An exposed β-strand edge beside a helix poses two chemical problems at once. Its backbone amides and carbonyls need hydrogen-bond partners, while the nonpolar side chains alongside need covering without burying the charged residues at the rim unpaired. That was the site here, on a TonB C-terminal domain-containing protein from Stenotrophomonas.

Target sequence, possibly one domain of the full protein: MPASAQFPDVVAEAIPEPPSSPASPDDAAERSQQAAPPAPSLPPAPRHAGRMQANWTGEVLARLERFRRYPRAAQVARQQGVAYVHVRIDRQGRVLSAALQRSSGHALLDEEALQTFHRAQPLPAPPASLPDPVELEVPVEFFLR

Starting minibinder, 63 residues: QEEYYNFIILVPKDAKEKDGEYELDFYFFTDPKTLKYERVRVRYKESEFEKVVREIFRRYRRR

All the structures and binding outcomes described here were computed, and none was measured.

In the starting model, the binder's first strand paired with the target's edge strand, running from E137 to R145. Its sheet lay against the target helix bearing T57 and L61, and its own helix covered target V82, Y84 and P139. Each design was made from the best one so far, the parent, and compared with it.

## Design 1: I9A+V53W

The pair I9A+V53W was inferior by the score. In the parent, binder I9 made a backbone hydrogen bond with target P139, and V53, on the binder helix, rested on target Y84 and P139. The variant could not be placed reliably. Tryptophan may have been too bulky there, or alanine too poor a strand former, but the two effects were not separated.

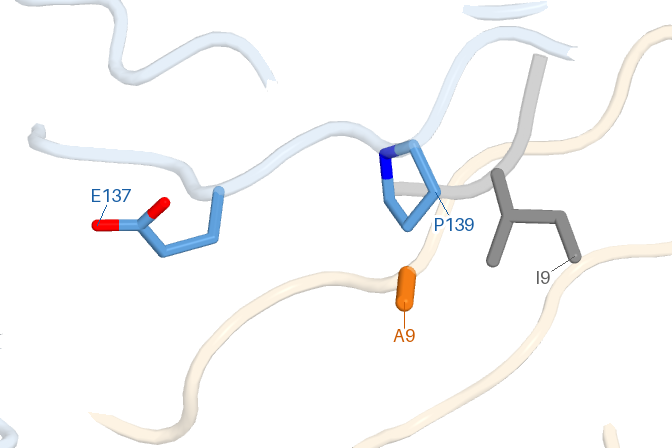
I9A overlaid on the parent's pose, with the old side chain gray, the new one orange, and target E137 and P139 blue. Here and below, any dashes link polar atoms that lie close in one sampled model; the text goes by what most predictions agree on, which may be fewer bonds.

## Design 2: Y37F

Y37F left the score about level, and the parent was retained. From the binder's third strand, tyrosine had hydrogen-bonded to the backbone of target A54 and N55. Phenylalanine lost those bonds but still lay against target G58 in a shifted pose, suggesting that the hydroxyl contributed little.

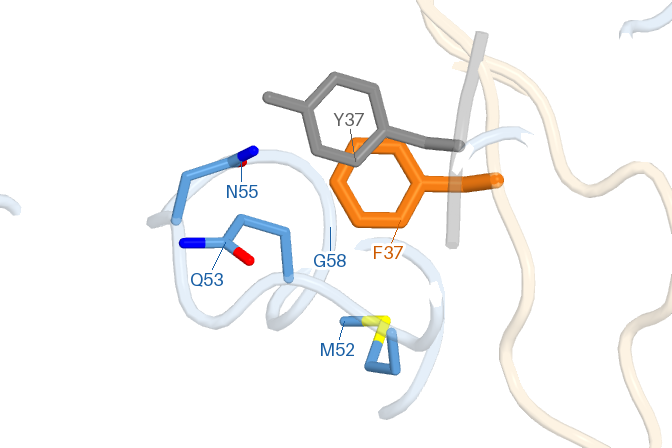
Y37F beside target M52, Q53, N55 and G58, with the parent overlaid on the new pose.

## Design 3: S47W

With S47W the score was essentially unchanged, and the change was not kept. Neither side chain at this binder helix position touched the target consistently. The pose moved, parting binder F29 from target A62 and binder P32 from target E65, at no evident net cost.

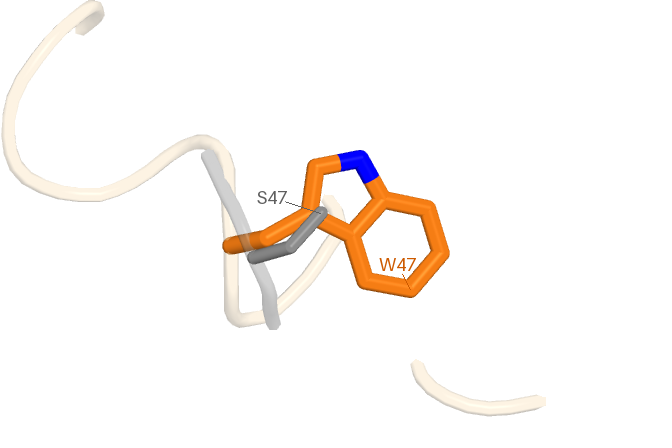
S47W, with the parent overlaid on the new pose and no target residue near enough to draw.

## Design 4: F7H+K16P

On making F7H+K16P, the modelled interface improved, and this became the parent. Binder F7, in the first strand, had paired with target E141 through the backbone. Histidine kept that pairing and added a side-chain hydrogen bond to E141, which a phenyl ring cannot offer. As the pose adjusted, binder F49 also reached target E137. Loop position 16 had no lasting contact before or after, but proline could have stiffened the loop, so the credit cannot be assigned to either change.

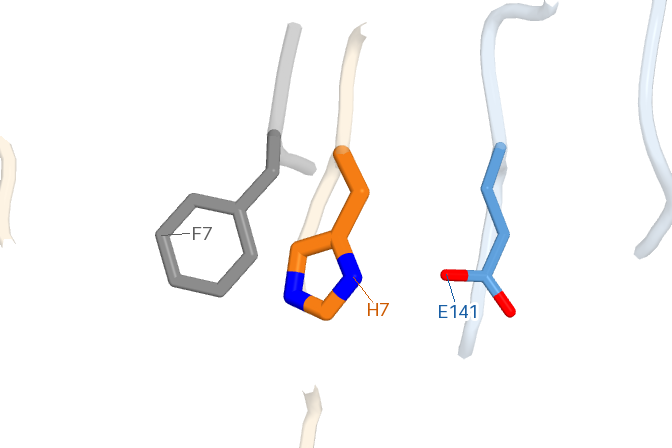
F7H next to target E141.

## Design 5: Y4I+E23F

Y4I+E23F proved inferior by the score. Binder Y4, early in the first strand, had lain against target Y70 and Q75; in the shifted pose, isoleucine touched Y70 and L144. On the second strand, E23F removed a like-charge approach to target E13 and formed no stable contact. Relieving repulsion should help, so I suspect the lost tyrosine ring, although the new phenylalanine may have had its own cost.

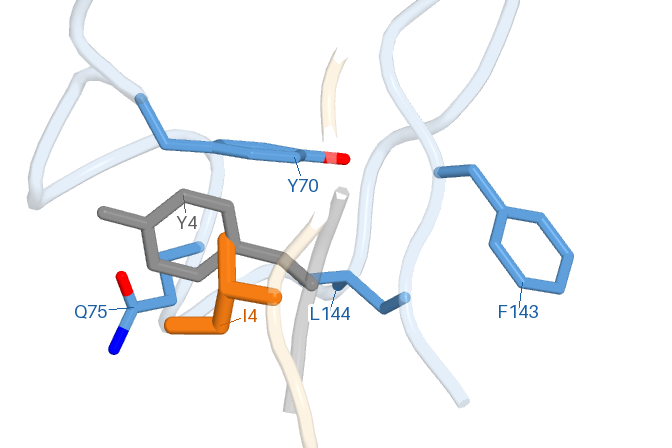
Y4I among target Y70, Q75, F143 and L144, with the parent overlaid on the new pose.

## Design 6: H7N+E55R

With H7N+E55R the modelled interface deteriorated. Binder H7 had held target E141 through both backbone and side chain, whereas asparagine only grazed target E65, R68 and P139. Helix position 55 stayed out of steady contact. The altered pose brought binder I8 onto target R68 and gave binder K13 a salt bridge with target E137, without making up the difference. Polarity alone may not be enough at position 7.

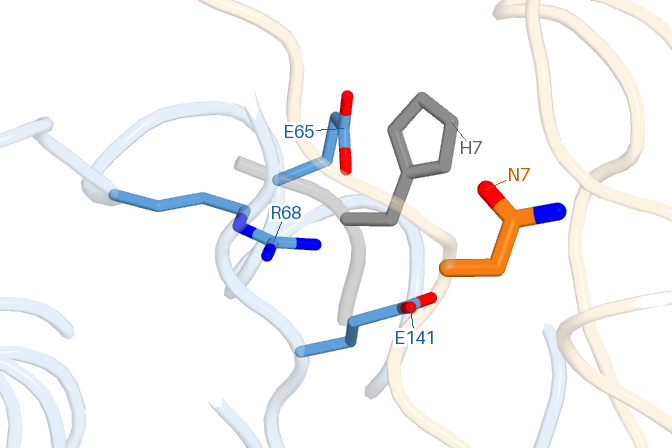
H7N with target E65, R68 and E141.

## Design 7: E38Y

The single change E38Y was inferior by the score. Binder E38, on the third strand, had no persistent target partner, yet the tyrosine variant yielded no dependable pose. The contacts do not explain this result.

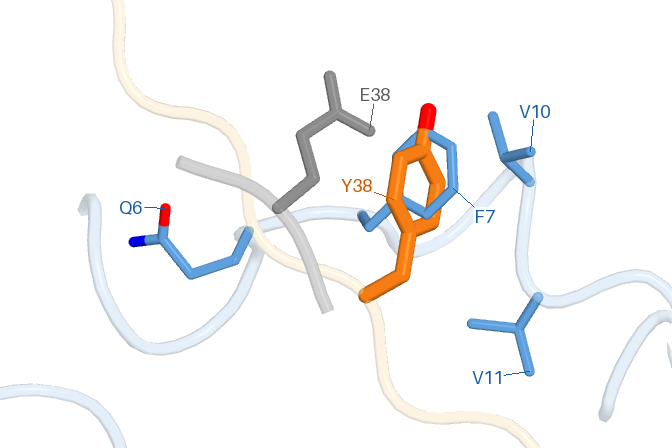
E38Y overlaid on the parent's pose, near target Q6, F7, V10 and V11.

## Design 8: N6M+L10Y+P12W

N6M+L10Y+P12W came out far inferior by the score. All three positions lay on the binder's pairing strand: N6 had contacted target R68, R69 and F142, L10 had nestled among target T57, V60, L61 and V138, and P12 had touched target Q53. No trustworthy pose emerged. Crowding is plausible, particularly with a larger, hydroxyl-bearing ring in the leucine's mostly nonpolar pocket, but no change was tested alone.

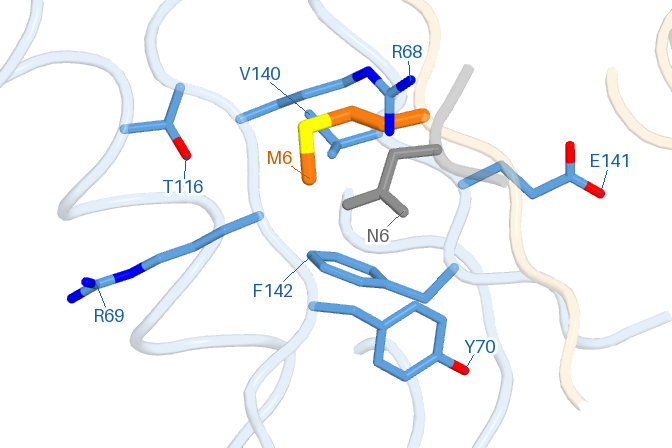
N6M overlaid on the parent's pose, with target residues including R68, R69, Y70 and F142.

## Design 9: N6V+I9F+P16K

By the score, N6V+I9F+P16K was inferior to the parent. Binder N6 had hydrogen-bonded to the backbone of target R69, binder I9 had both paired with and leaned on target P139, and loop residue P16 had no steady partner. The variant's placement was too uncertain to read. A lost hydrogen bond, an oversized ring over P139 or a looser loop could each have contributed.

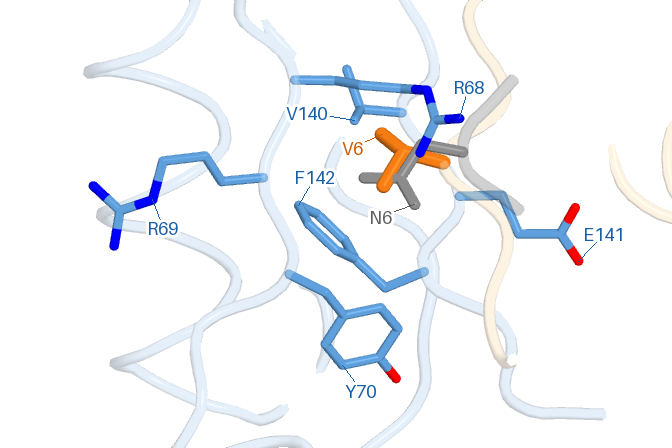
N6V with target R68, R69, Y70, V140, E141 and F142.

## Design 10: P16W

P16W alone was markedly inferior by the score. The proline had made no stable target contact, and with tryptophan the binder had no reliable placement, so the contacts give no explanation. Since both lysine and proline had supported a pose, this loop may tolerate a large aromatic poorly.

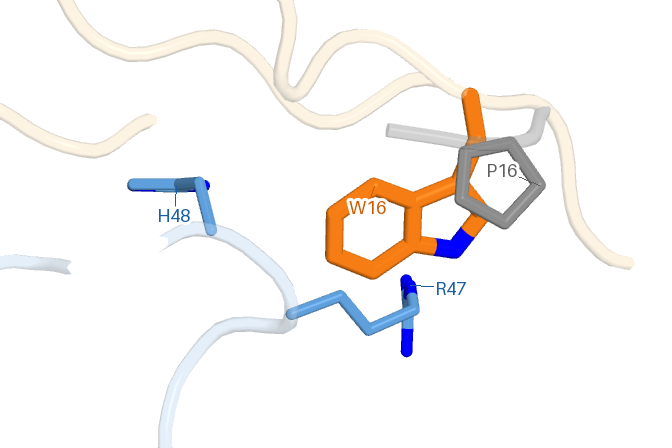
P16W overlaid on the parent's pose, near target R47 and H48.

## Design 11: Y37R+V52F

After Y37R+V52F, the modelled interface deteriorated. Binder Y37 had covered A54, G58 and L61 on the target helix, while arginine merely brushed G58 and A62. Position 52 on the binder helix had no steady contact either way, and the shifted pose put binder V40 against target V11. Glycine leaves a flat patch on a helix that suits a ring, which would fit phenylalanine's earlier tolerance at 37, though V52F may share the blame.

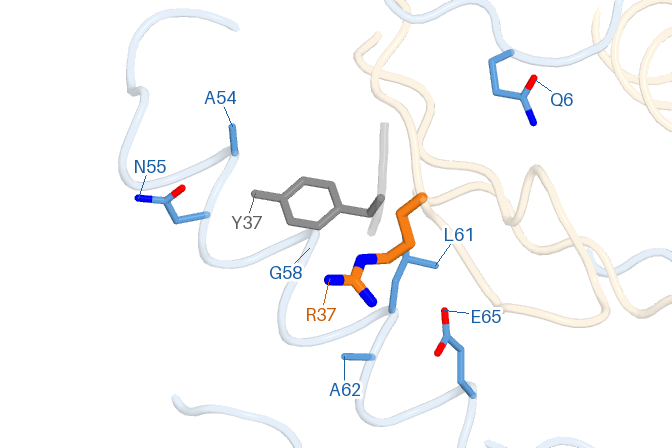
Y37R with target residues including A54, G58, L61 and A62.

## Design 12: K13L

With K13L the modelled interface improved greatly, and the change was carried forward. Binder K13, in the loop just past the first strand, had paired with the backbone of target E135 and rested against E135 and L136. Leucine preserved all of this and extended the packing to E137, while the pose shifted to settle binder P12 on target L136. The position probably used lysine's hydrocarbon stem more than its charge, and leucine offers such a surface with no ammonium group to desolvate.

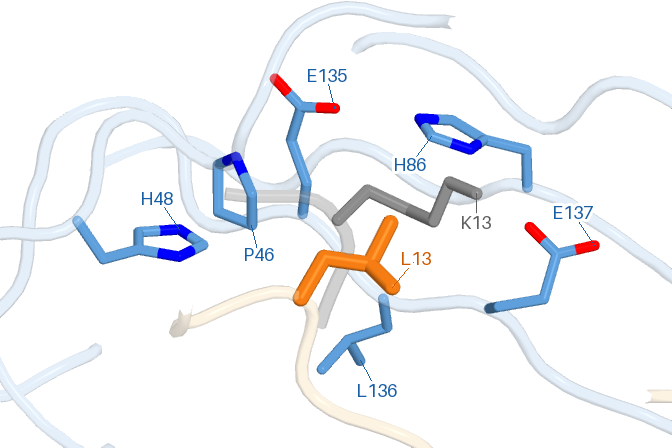
K13L with target P46, H48, H86, E135, L136 and E137.

## Design 13: L24F+Y27D+Y37F

Under L24F+Y27D+Y37F the modelled interface deteriorated sharply. Binder Y27, on the second strand, had sat on target T57, which aspartate scarcely reached. F37 lost the contact with target G58, and position 24 remained without a partner. In the new pose, binder H7 bonded to target E141 and binder L13 met target H86, but binder P12 left target L136. Because Y37F alone had been neutral in an earlier parent, replacing the ring at 27 with a short, charged group is the likelier cause, though L24F is not excluded.

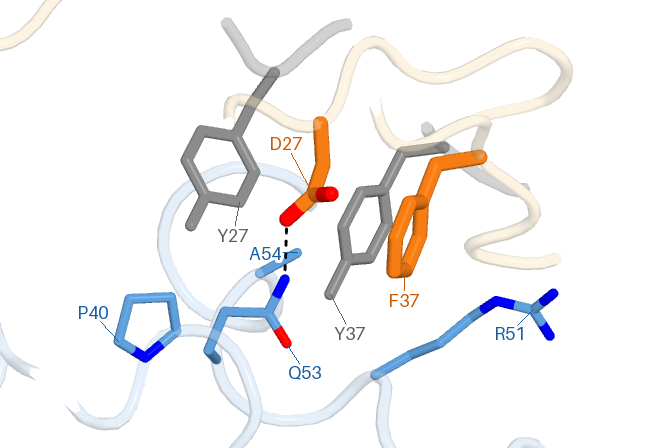
Y37F and Y27D near target P40, R51, Q53 and A54, with the parent overlaid on the new pose.

## Design 14: D14E+F29L

D14E+F29L was far inferior by the score. From the second strand, binder F29 had spanned target L61, A62 and E65. Leucine retained L61 and E65, and binder L35 took over A62 as the pose moved. Loop position 14 had no regular contact with either acid. A broad ring may cover this helix better, but so modest a difference in contacts does not fully explain so large a loss.

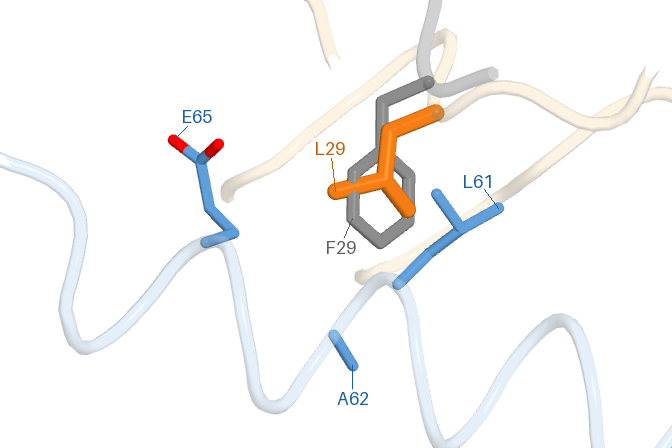
F29L against target L61, A62 and E65.

## Design 15: N6V+E17P+R59F

N6V+E17P+R59F was superior by the score and became the parent. Binder N6 had lain against target R68 and F142 and bonded to the R69 backbone. Valine gave up that bond but packed against all three and Y70, as might suit a β-branched residue in a strand. With the shift in pose, binder H7 regained its side-chain bond to target E141, and binder D14 bonded to target Q53.

Loop position 17 and helix position 59 had no steady contacts before or after, though they may have helped indirectly. The result also suggests that N6V was not itself the trouble in design 9.

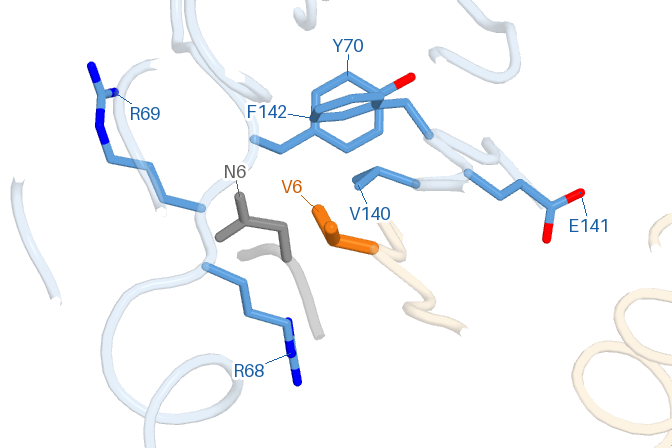
N6V with target R68, R69, Y70, V140, E141 and F142.

## Design 16: E3F+I8V+F28L

The combination E3F+I8V+F28L was inferior by the score, and by a wide margin. Binder E3 had paired with the backbone of target R145, binder I8 had packed against target L61 and L64, and binder F28 had only skimmed L61. The variant gave no credible pose. Shortening I8 may have left a gap against the helix, but either of the other changes could also have mattered.

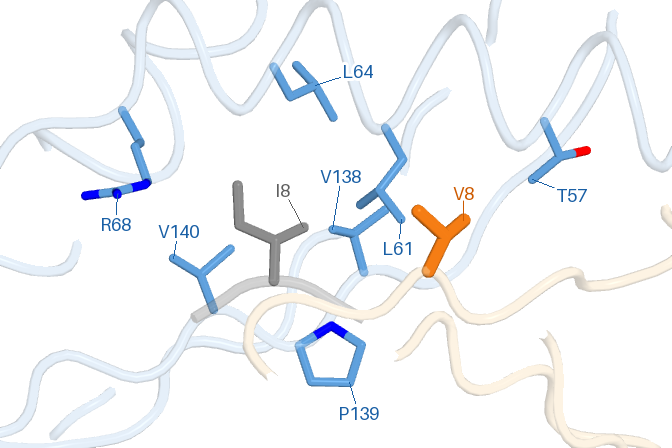
I8V overlaid on the parent's pose, with target residues including L61, L64, V138 and V140.

## Design 17: I8H+P32R

I8H+P32R made the modelled interface deteriorate. Histidine kept isoleucine's contact with target L64 but exchanged L61 for V138 and V140, and arginine lost the loop proline's faint touch on target E65. In the shifted pose, binder L13 stopped packing on target E135 and L136, and binder D14 approached the like charge of E135, although binder A15 gained a hydrogen bond to it. A polar imidazole probably fitted poorly among these leucines and valines.

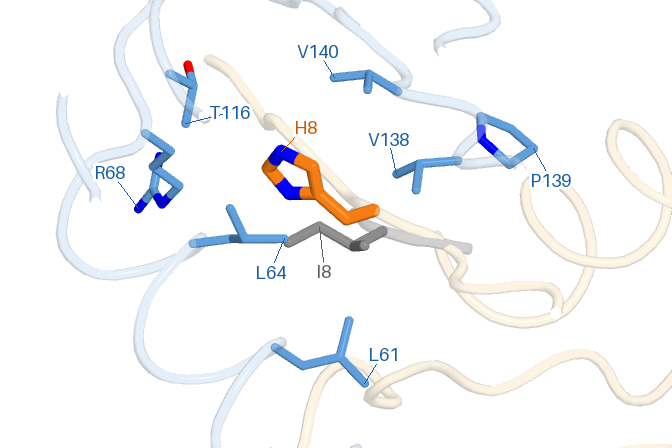
I8H with target residues including L61, L64, V138 and V140, the parent overlaid on the new pose.

## Design 18: E50S+R63Y

E50S+R63Y made no appreciable difference to the score, so the parent stood. On the binder helix, E50 had packed against target R102 and formed a salt bridge with it. Serine substituted a hydrogen bond, and binder F49 gained target P139 as the pose moved. Terminal position 63 had no steady contact either way. The salt bridge appeared replaceable, as exposed ion pairs often are.

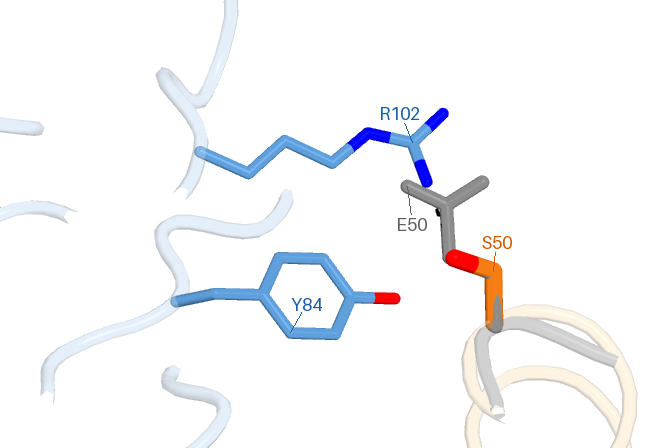
E50S near target Y84 and R102, with the parent overlaid on the new pose.

## The resulting binder

The best overall was design 15, carrying N6V+F7H+K13L+K16P+E17P+R59F. It was far superior to the start by the score, and its interface was predicted with confidence.

Final sequence: QEEYYVHIILVPLDAPPKDGEYELDFYFFTDPKTLKYERVRVRYKESEFEKVVREIFRFYRRR

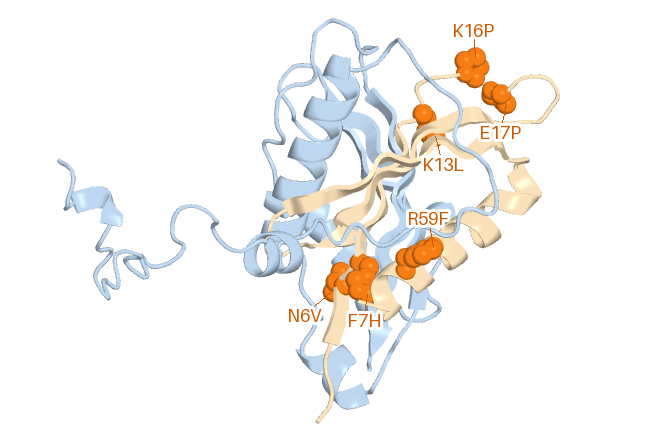
The whole final complex, with the target pale blue, the binder pale orange and side chains that differ from the start as orange spheres.

## What this target wants

The predictions favored a binder strand paired along the target edge from E135 to R145, through the backbones of binder positions 3, 5, 7, 9, 11 and 13. Along it, they favored leucine over lysine at 13, the only gain traced to a single change, and histidine at 7, within hydrogen-bonding reach of target E141. On the strand's other face, the best model had tyrosine at 4 and branched aliphatic residues after it: valine at 6 against target Y70 and F142, and I8 and L10 against the nonpolar side of the target helix.

Around the strand, the predictions favored aromatic rings at binder 27, 29 and 37 covering that helix, with the hydroxyl at 37 dispensable. Binder F49, V53 and F57 supplied nonpolar cover for target V82, Y84 and P139, and binder R61 formed a salt bridge with target E141.

They argued against enlarging the closely packed residues at 9, 10 and 53, putting a smaller or polar residue at 8, and trading the covering rings for charged or smaller groups, though that evidence came from combined changes. They also disfavored tryptophan at 16 and tyrosine at 38, each tested alone, so a position without target contacts should not be assumed free to change.